Nanobody mutations against YlxQ

The target is the putative ribosomal protein YlxQ from Bacillota.

Target sequence: MNEERLYSFLGIIKKAGKLAAGYNNCIFDIKKDKCKLLIIAENASDNTKDKFESLCKGRKLSYFIFGDKERLGSCIGKASMSVLAIKDENMSKVVQSMFE

Starting nanobody, numbered sequentially along its chain: QVQLVESGGGLVQPGGSLRLSCAASGFPRGSFGSYAMGWFRQAPGQGLEAVAAISSFGGSTYYADSVKGRFTISRDNSKNTLYLQMNSLRAEDTAVYYCAAGRTSVERLYRRVEYWGQGTLVTVSS

The predicted pose of the binder on its target:
């Protein structure tokens, strides 16, 4: 699996309007059942990892620990991003296939 | 359901090498890649020690100071397999080695293990 392919695809998801970015936006979309897959940066804080790992496990929402905050931010045209929520079922399946 | 099965243990002389494998099965829907993987060991009469861990993409690794430079962790997600290449083995490396998996970062795996293997014995003795 090529990490750069995943970062590029996250940019495509953002341009399609199917990506939520940031702590509060991702919590909002998860609680509204709009999130189909969550990406948590490997270097996110312990508090952020604890919060989102627990929230996803409690809702049986799939998530991956992937990448770093700076690359996750830059691939979608933003600074640093600890969490991204994919809101489209089909696009989430494409991302999941990259981890196989 | 989820099973982690270690292999490759055995008896080896000091200075020798071994390669451990961990075959993973039963992960739903190709989810093996969402797990950080690691090797832990337990010497006789001692607690568990985290030896090495690797992230889902292999981009991040952790090694205990006692094994740095001698051991290399790797994974092949297409084969659902985790490896530990152990070089320059020493008597103190004698232990049962366990494969472990958790949906977390490599530095948190030691306290977030979700699945354990049954272990494979490595004995380093002349």
């Amino acid at each position: 699996m090529n990490e750069e392919r995943l970062y590029s695809f996250l940019g495509i998801i953002k341009k399609a309007g199917k990506l939520a970015a940031g702590y509060n936006n991702c919590i909002f979309d998860i609680k509204k059942d709009k999130c189909k897959l969550l990406i948590i940066a490997e270097n996110a804080s312990d508090n952020t990892k604890d919060k989102f790992e627990s929230l996803c496990k409690g809702r049986k929402l799939s998530y991956f620990i992937f990448g770093d905050k700076e690359r996750l931010g830059s691939c979608i045209g933003k600074a640093s991003m600890s969490v991204l929520a994919i809101k489209d079922e089909n696009m989430s399946k494409v991302v999941q296939s990259m981890f196989e | 359901q989820v099973q982690l099965v270690e292999s490759g243990g055995g008896l080896v002389q000091p200075g020798g090498s071994l390669r451990l494998s961990c075959a993973a099965s039963g992960f739903p829907r190709g989810s093996f890649g969402s797990y950080a993987m690691g090797w832990f060991r337990q010497a006789p009469g001692q607690g568990l020690e985290a030896v090495a861990a690797i992230s889902s993409f292999g981009g991040s690794t952790y090694y205990a100071d006692s094994v740095k430079g001698r051991f290399t962790i790797s994974r092949d997600n297409s084969k659902n397999t985790l490896y530990l290449q152990m070089n320059s083995l020493r008597a103190e490396d004698t232990a049962v080695y366990y494969c472990a998996a958790g949906r977390t970062s490599v530095e948190r795996l030691y306290r977030r293990v979700e699945y354990w293997g049954q272990g494979t014995l490595v004995t380093v003795s002349s």

All structures and changes in binding here are computed predictions, unconfirmed by measurement.

The predicted effect of the binder mutation Ser34Arg on binding is neutral. Ser34, in CDR1, rests against target Phe64, and arginine keeps that contact while adding a hydrogen bond to target Gln96. The added bond brings no evident benefit, and the starting design remains the running best.

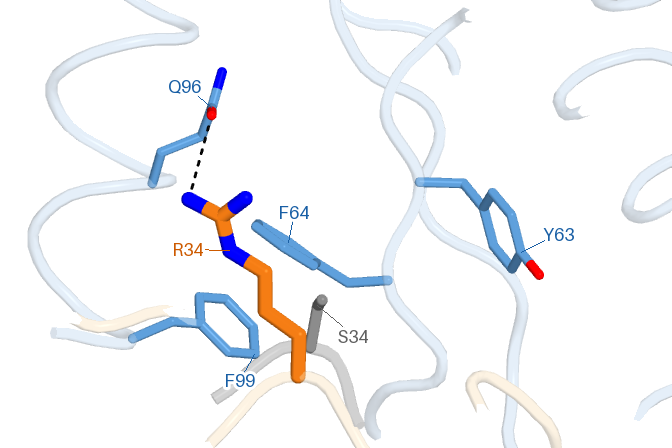
Ser34Arg, with the old side chain in gray, the new one in orange, and target Tyr63, Phe64, Gln96 and Phe99 in blue. In every panel, a dashed line is a polar contact in that particular model; the text follows the consensus of the predictions, so the two can differ.

With Thr104Asn and Arg108Asp in CDR3, predicted binding weakens sharply. In the running best, Thr104 hydrogen-bonds to target Glu53, and Arg108 forms salt bridges with target Asp46, Asp50 and Glu53. The variant cannot be placed reliably on the target. Aspartate would probably be repelled by this acidic patch, though the two mutations cannot be judged separately.

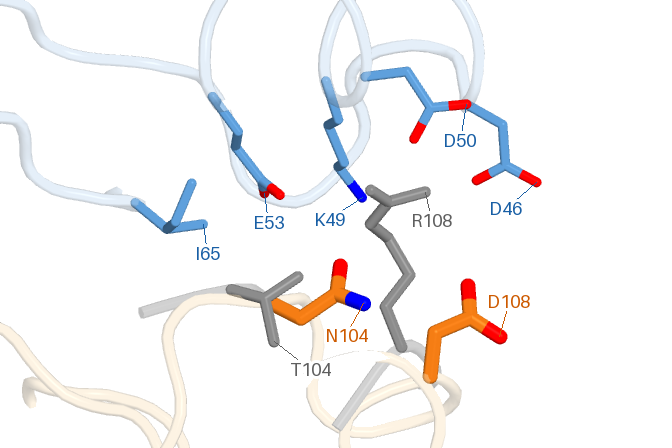
Thr104Asn and Arg108Asp overlaid on the earlier pose, near target Asp46, Asp50 and Glu53.

For Arg103Phe, binding is expected to fall far below that of the running best. Arg103, in CDR3, lies against target Tyr63 and hydrogen-bonds to it through its own backbone, but sits near the like charge of target Lys57. Phenylalanine removes that repulsion yet gives no dependable complex, so losing the charge is evidently not enough.

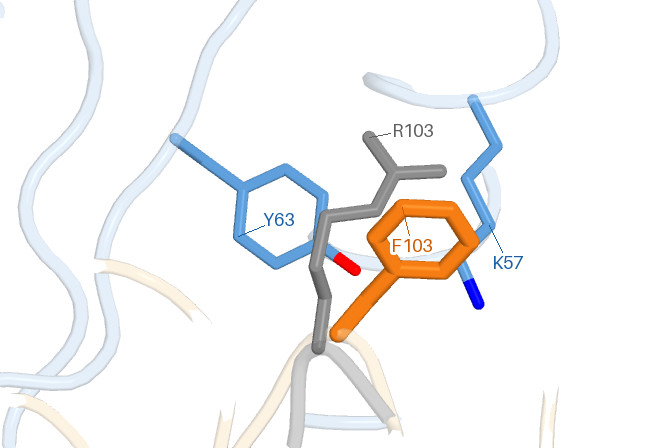
Arg103Phe overlaid on the earlier pose, beside target Lys57 and Tyr63.

The modelled effect of Phe57Tyr with Ser105Leu is strongly detrimental. Phe57, in CDR2, nestles among target Met1, Glu3, Leu6, Phe66 and Phe99, while Ser105, in CDR3, hydrogen-bonds to target Lys49. The variant's position is uncertain. A hydroxyl in a mostly nonpolar site, the loss of serine's hydrogen bond, or both could be responsible.

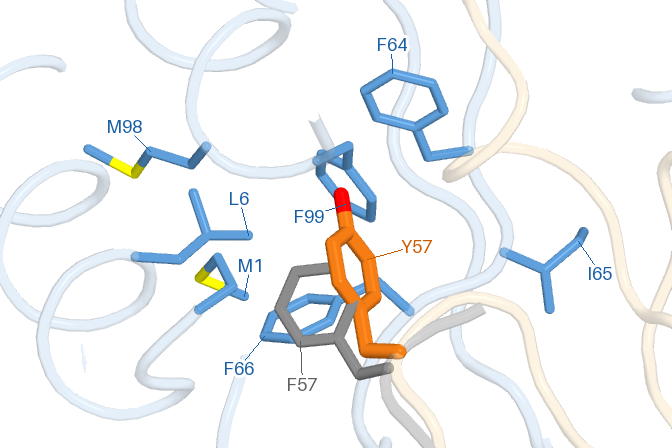
Phe57Tyr overlaid on the earlier pose, among target Met1, Leu6, Phe66 and Phe99.

With Ser56Gly and Arg108Lys, computed binding drops steeply, and no reliable complex emerges. Glycine removes the CDR2 hydroxyl that bonds to the backbone of target Ile65. Lysine keeps the charge of Arg108 but may span the target's acidic patch less well than a broad guanidinium group. Either mutation could account for the loss.

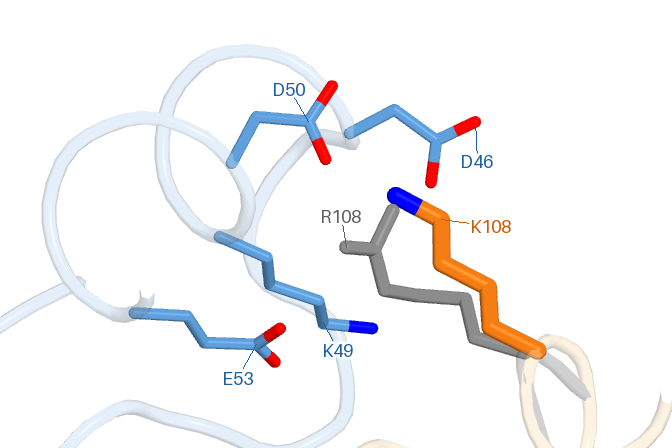
Arg108Lys overlaid on the earlier pose, facing target Asp46, Lys49, Asp50 and Glu53.

Phe57Asn is expected to reduce binding greatly relative to the running best. A small polar amide replaces the ring that touches target Met1, Leu6, Phe66 and Phe99, and the binder no longer settles into a clear position. This single mutation suggests that the site needs a hydrophobic partner.

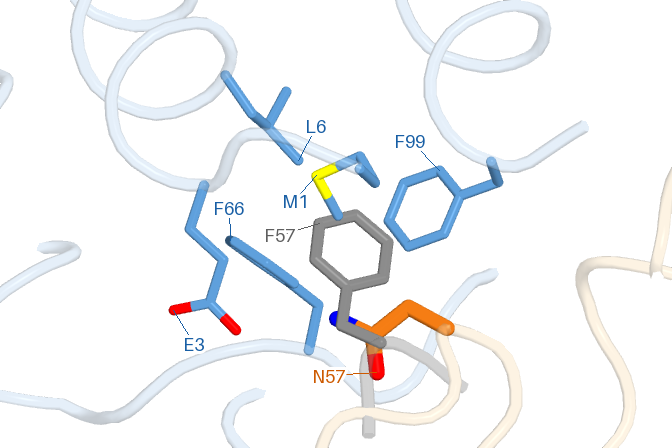
Phe57Asn among target Met1, Glu3, Leu6, Phe66 and Phe99.

The predicted effect of Ser105Arg is severely unfavorable. Serine both touches and hydrogen-bonds to target Lys49, whereas the variant yields no trustworthy contacts. A long, positive side chain plausibly crowds this spot and repels the lysine.

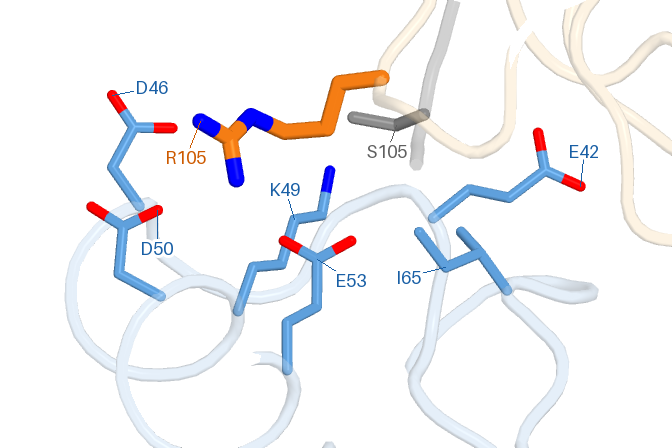
Ser105Arg near target Glu42, Lys49, Glu53 and Ile65.

With Thr104Phe and Ser105Arg, modelled binding is again far weaker, and the binding geometry is unresolved. The hydroxyls that bond to target Glu53 and Lys49 are both gone. Since Ser105Arg is already damaging alone, this says little about phenylalanine at binder position 104.

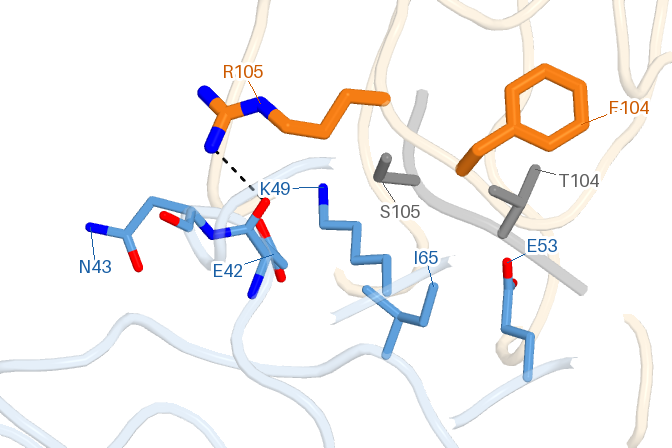
Thr104Phe and Ser105Arg with target Glu42, Asn43, Lys49, Glu53 and Ile65.

For Arg103Pro, a large decrease in binding is expected. Arginine's contacts with target Tyr63 give way to a complex too uncertain to read. Proline lacks a backbone NH and restricts the loop's shape, either of which could disturb the backbone hydrogen bond. The starting design is still the running best.

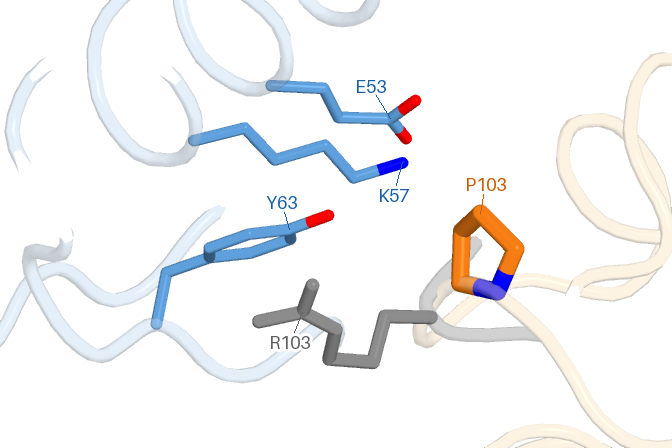
Arg103Pro overlaid on the earlier pose, near target Glu53, Lys57 and Tyr63.

The computed effect of Arg29Ser with Arg103Gln is strongly favorable. Gln103 keeps arginine's contacts with target Tyr63, adds a hydrogen bond to that residue's backbone, and puts no positive charge beside target Lys57. Elsewhere, binder framework residue Asn77 gains a hydrogen bond to the backbone of target Phe99, while binder Phe57 loses touch with target Leu6. Position 29, in CDR1, has no lasting target contact as either residue, so glutamine is the likelier cause, although no variant isolates it. Both mutations enter the running best.

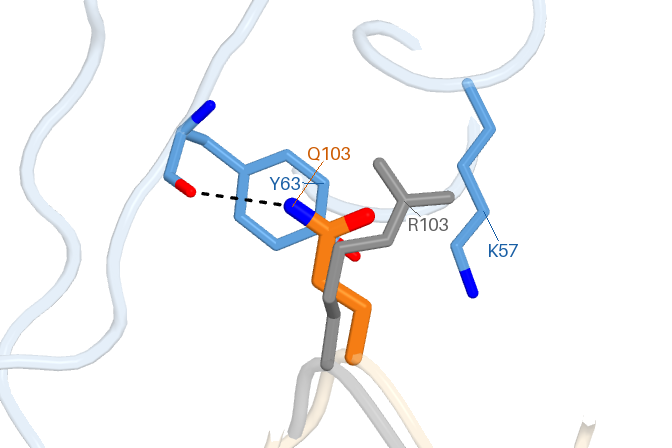
Arg103Gln beside target Lys57 and Tyr63.

With Ser60Val in CDR2, predicted binding improves. Valine gives up serine's hydrogen bond to target Glu42 and leans against that residue instead. Binder Ser56, Phe57 and Ser105 also gain contacts with target Phe99, Leu6 and Glu42, respectively. A closer overall fit may outweigh a polar bond that water could readily replace. Val60 is carried forward.

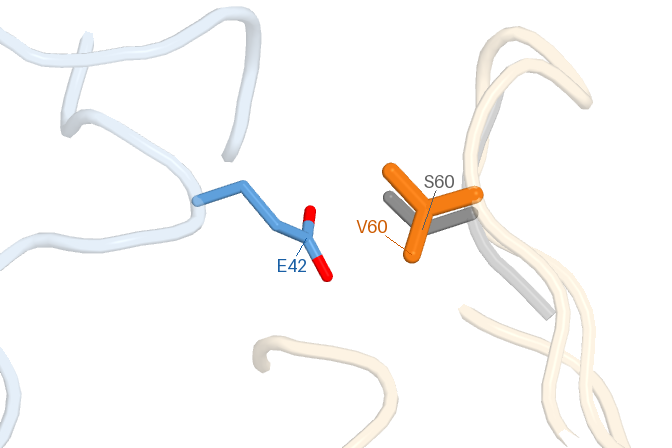
Ser60Val next to target Glu42.

When Ser34Arg is made in this newer background, binding is expected to decrease. Arginine retains serine's contact with target Phe64 and adds hydrogen bonds to target Ser62 and Gln96, so the contacts do not explain the decline. A mutation that is neutral in one background can be costly in another, and Ser34 stays.

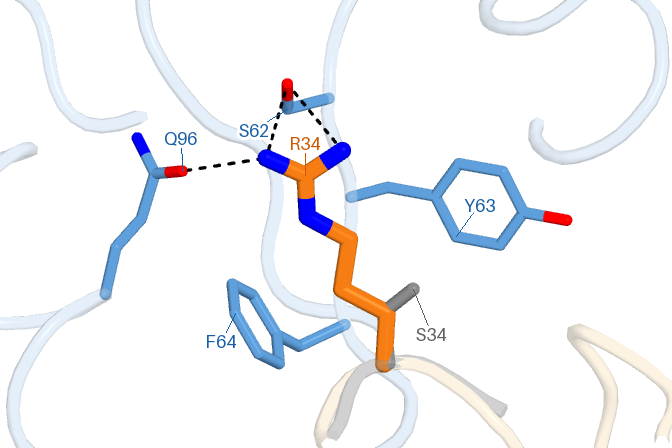
Ser34Arg with target Ser62, Tyr63, Phe64 and Gln96.

The modelled effect of Phe57Leu on binding is favorable. Leucine still meets target Met1, Phe66 and Phe99 but no longer reaches Glu3 or Leu6. Unlike asparagine, it preserves the hydrophobic character of the position, and it may fit more comfortably than the ring despite its shorter reach. Leu57 joins the running best.

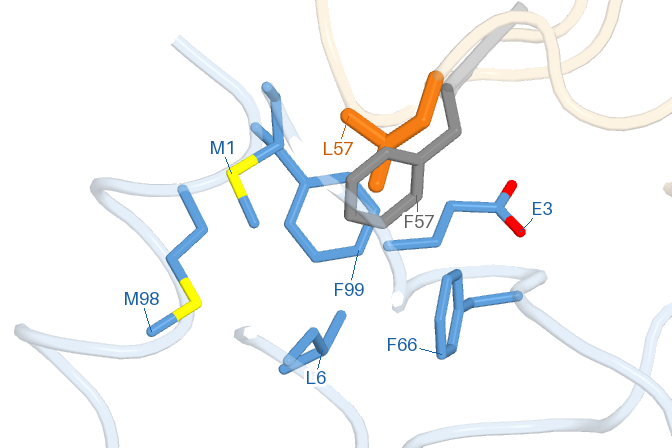
Phe57Leu among target Met1, Glu3, Leu6, Phe66 and Phe99.

With Gln103Tyr, computed binding weakens. Tyrosine still touches target Tyr63 and bonds to its backbone, but the hydrogen bond made by the binder's own backbone disappears. Binder Thr104 also loses its bond to target Glu53, and binder Asn77 parts from target Phe99 and Glu100. The ring may shift how the binder sits, consistent with the poor result for phenylalanine here. Gln103 is retained.

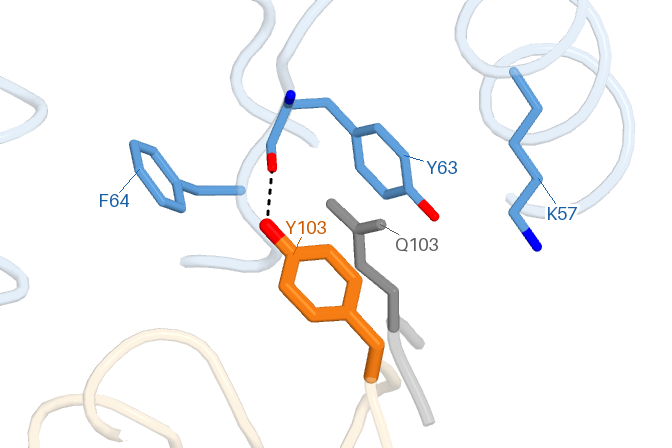
Gln103Tyr near target Lys57, Tyr63 and Phe64.

For Ser105Thr with Arg108Ser, binding is expected to be much weaker than in the running best, and no convincing arrangement is found. Serine cannot replace arginine's salt bridges to target Asp46, Asp50 and Glu53, and threonine adds a methyl group near target Glu42 and Lys49. The lost charge seems the greater disruption, but the pair leaves that unproven.

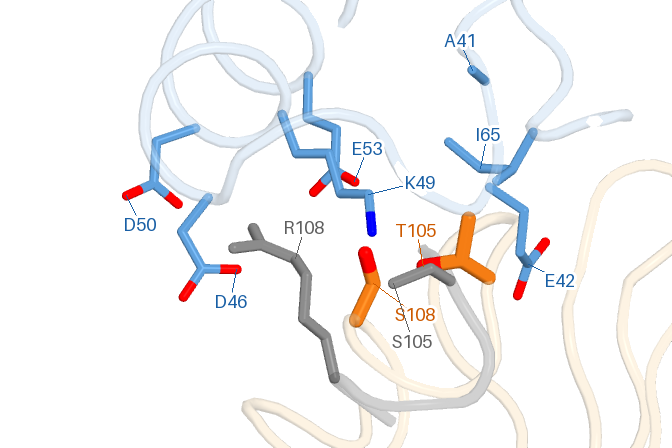
Ser105Thr and Arg108Ser overlaid on the earlier pose, with target Glu42, Asp46, Lys49, Asp50 and Glu53.

The predicted effect of Ser56Ile is detrimental. In the running best, Ser56 rests against target Phe99. Isoleucine keeps that contact and also reaches target Phe64, but binder Asn77 loses touch with target Glu100. The added bulk may nudge the neighboring framework away, and the mutation is dropped.

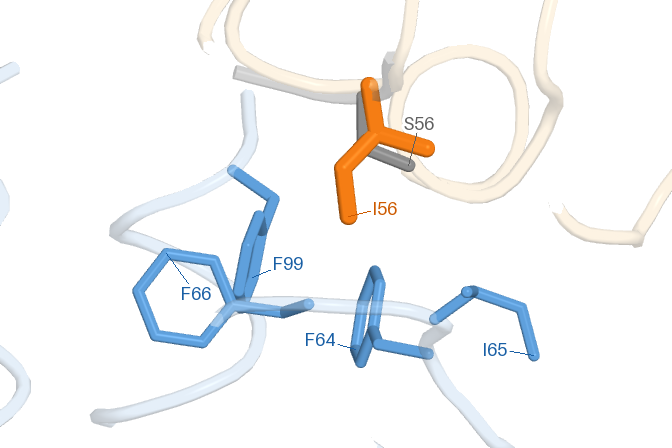
Ser56Ile beside target Phe64, Ile65, Phe66 and Phe99.

With Leu57Phe and Ser105Trp, modelled binding weakens greatly. Phenylalanine touches the same target residues as leucine. Tryptophan spreads across target Ile40, Glu42, Lys49, Glu53 and Ile65 and bonds to the backbone of Ala41 and Glu42, but forfeits serine's hydrogen bond to Lys49. Binder Arg112 gains a salt bridge to target Glu53, while binder Ser56 and Asn77 lose their hold on the target's C-terminal end. The large ring may pry that side away, though reversing the favorable Phe57Leu probably contributes too. Neither mutation is kept.

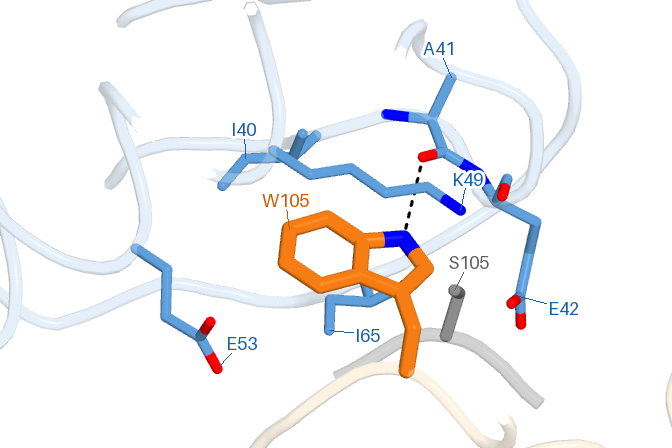
Ser105Trp among target Ile40, Ala41, Glu42, Lys49, Glu53 and Ile65.

The best design overall carries Arg29Ser, Phe57Leu, Ser60Val and Arg103Gln. It has a confidently modelled interface and is predicted to bind far better than the start.

Final sequence: QVQLVESGGGLVQPGGSLRLSCAASGFPSGSFGSYAMGWFRQAPGQGLEAVAAISSLGGVTYYADSVKGRFTISRDNSKNTLYLQMNSLRAEDTAVYYCAAGQTSVERLYRRVEYWGQGTLVTVSS

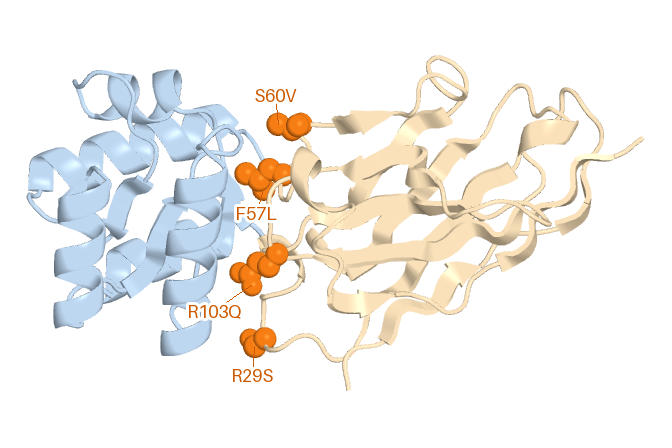
The whole final complex, with the target in pale blue, the binder in pale orange and the mutated side chains as orange spheres.

Against YlxQ, the predictions favor a binder that pairs a charged, polar CDR3 with modestly sized hydrophobic residues in CDR2. Binder Arg108, Arg111 and Arg112 meet the target's acidic helix face of Asp46, Asp50 and Glu53, while binder Glu107 and Glu114 pair with target Lys49 and Lys57. Small hydroxyl side chains at binder positions 104 and 105 bond to target Glu53 and Lys49. Of these binder positions, only 105 is mutated alone, so the case for the others rests on contacts or paired mutations. At binder position 103, neutral, flexible glutamine appears best suited to target Tyr63. In CDR2, the preference is for leucine at 57 against target Met1, Phe66 and Phe99, valine at 60 against target Glu42, and serine at 56, with framework Asn77 reaching the target's C-terminus.

The predictions disfavor aromatic rings or proline at binder position 103, a small polar residue at 57, and extra bulk at 56 or 105. Every variant lacking Arg108 fares badly, and arginine at 34 offers nothing. New local contacts are a poor guide when they come at the expense of contacts elsewhere in the interface.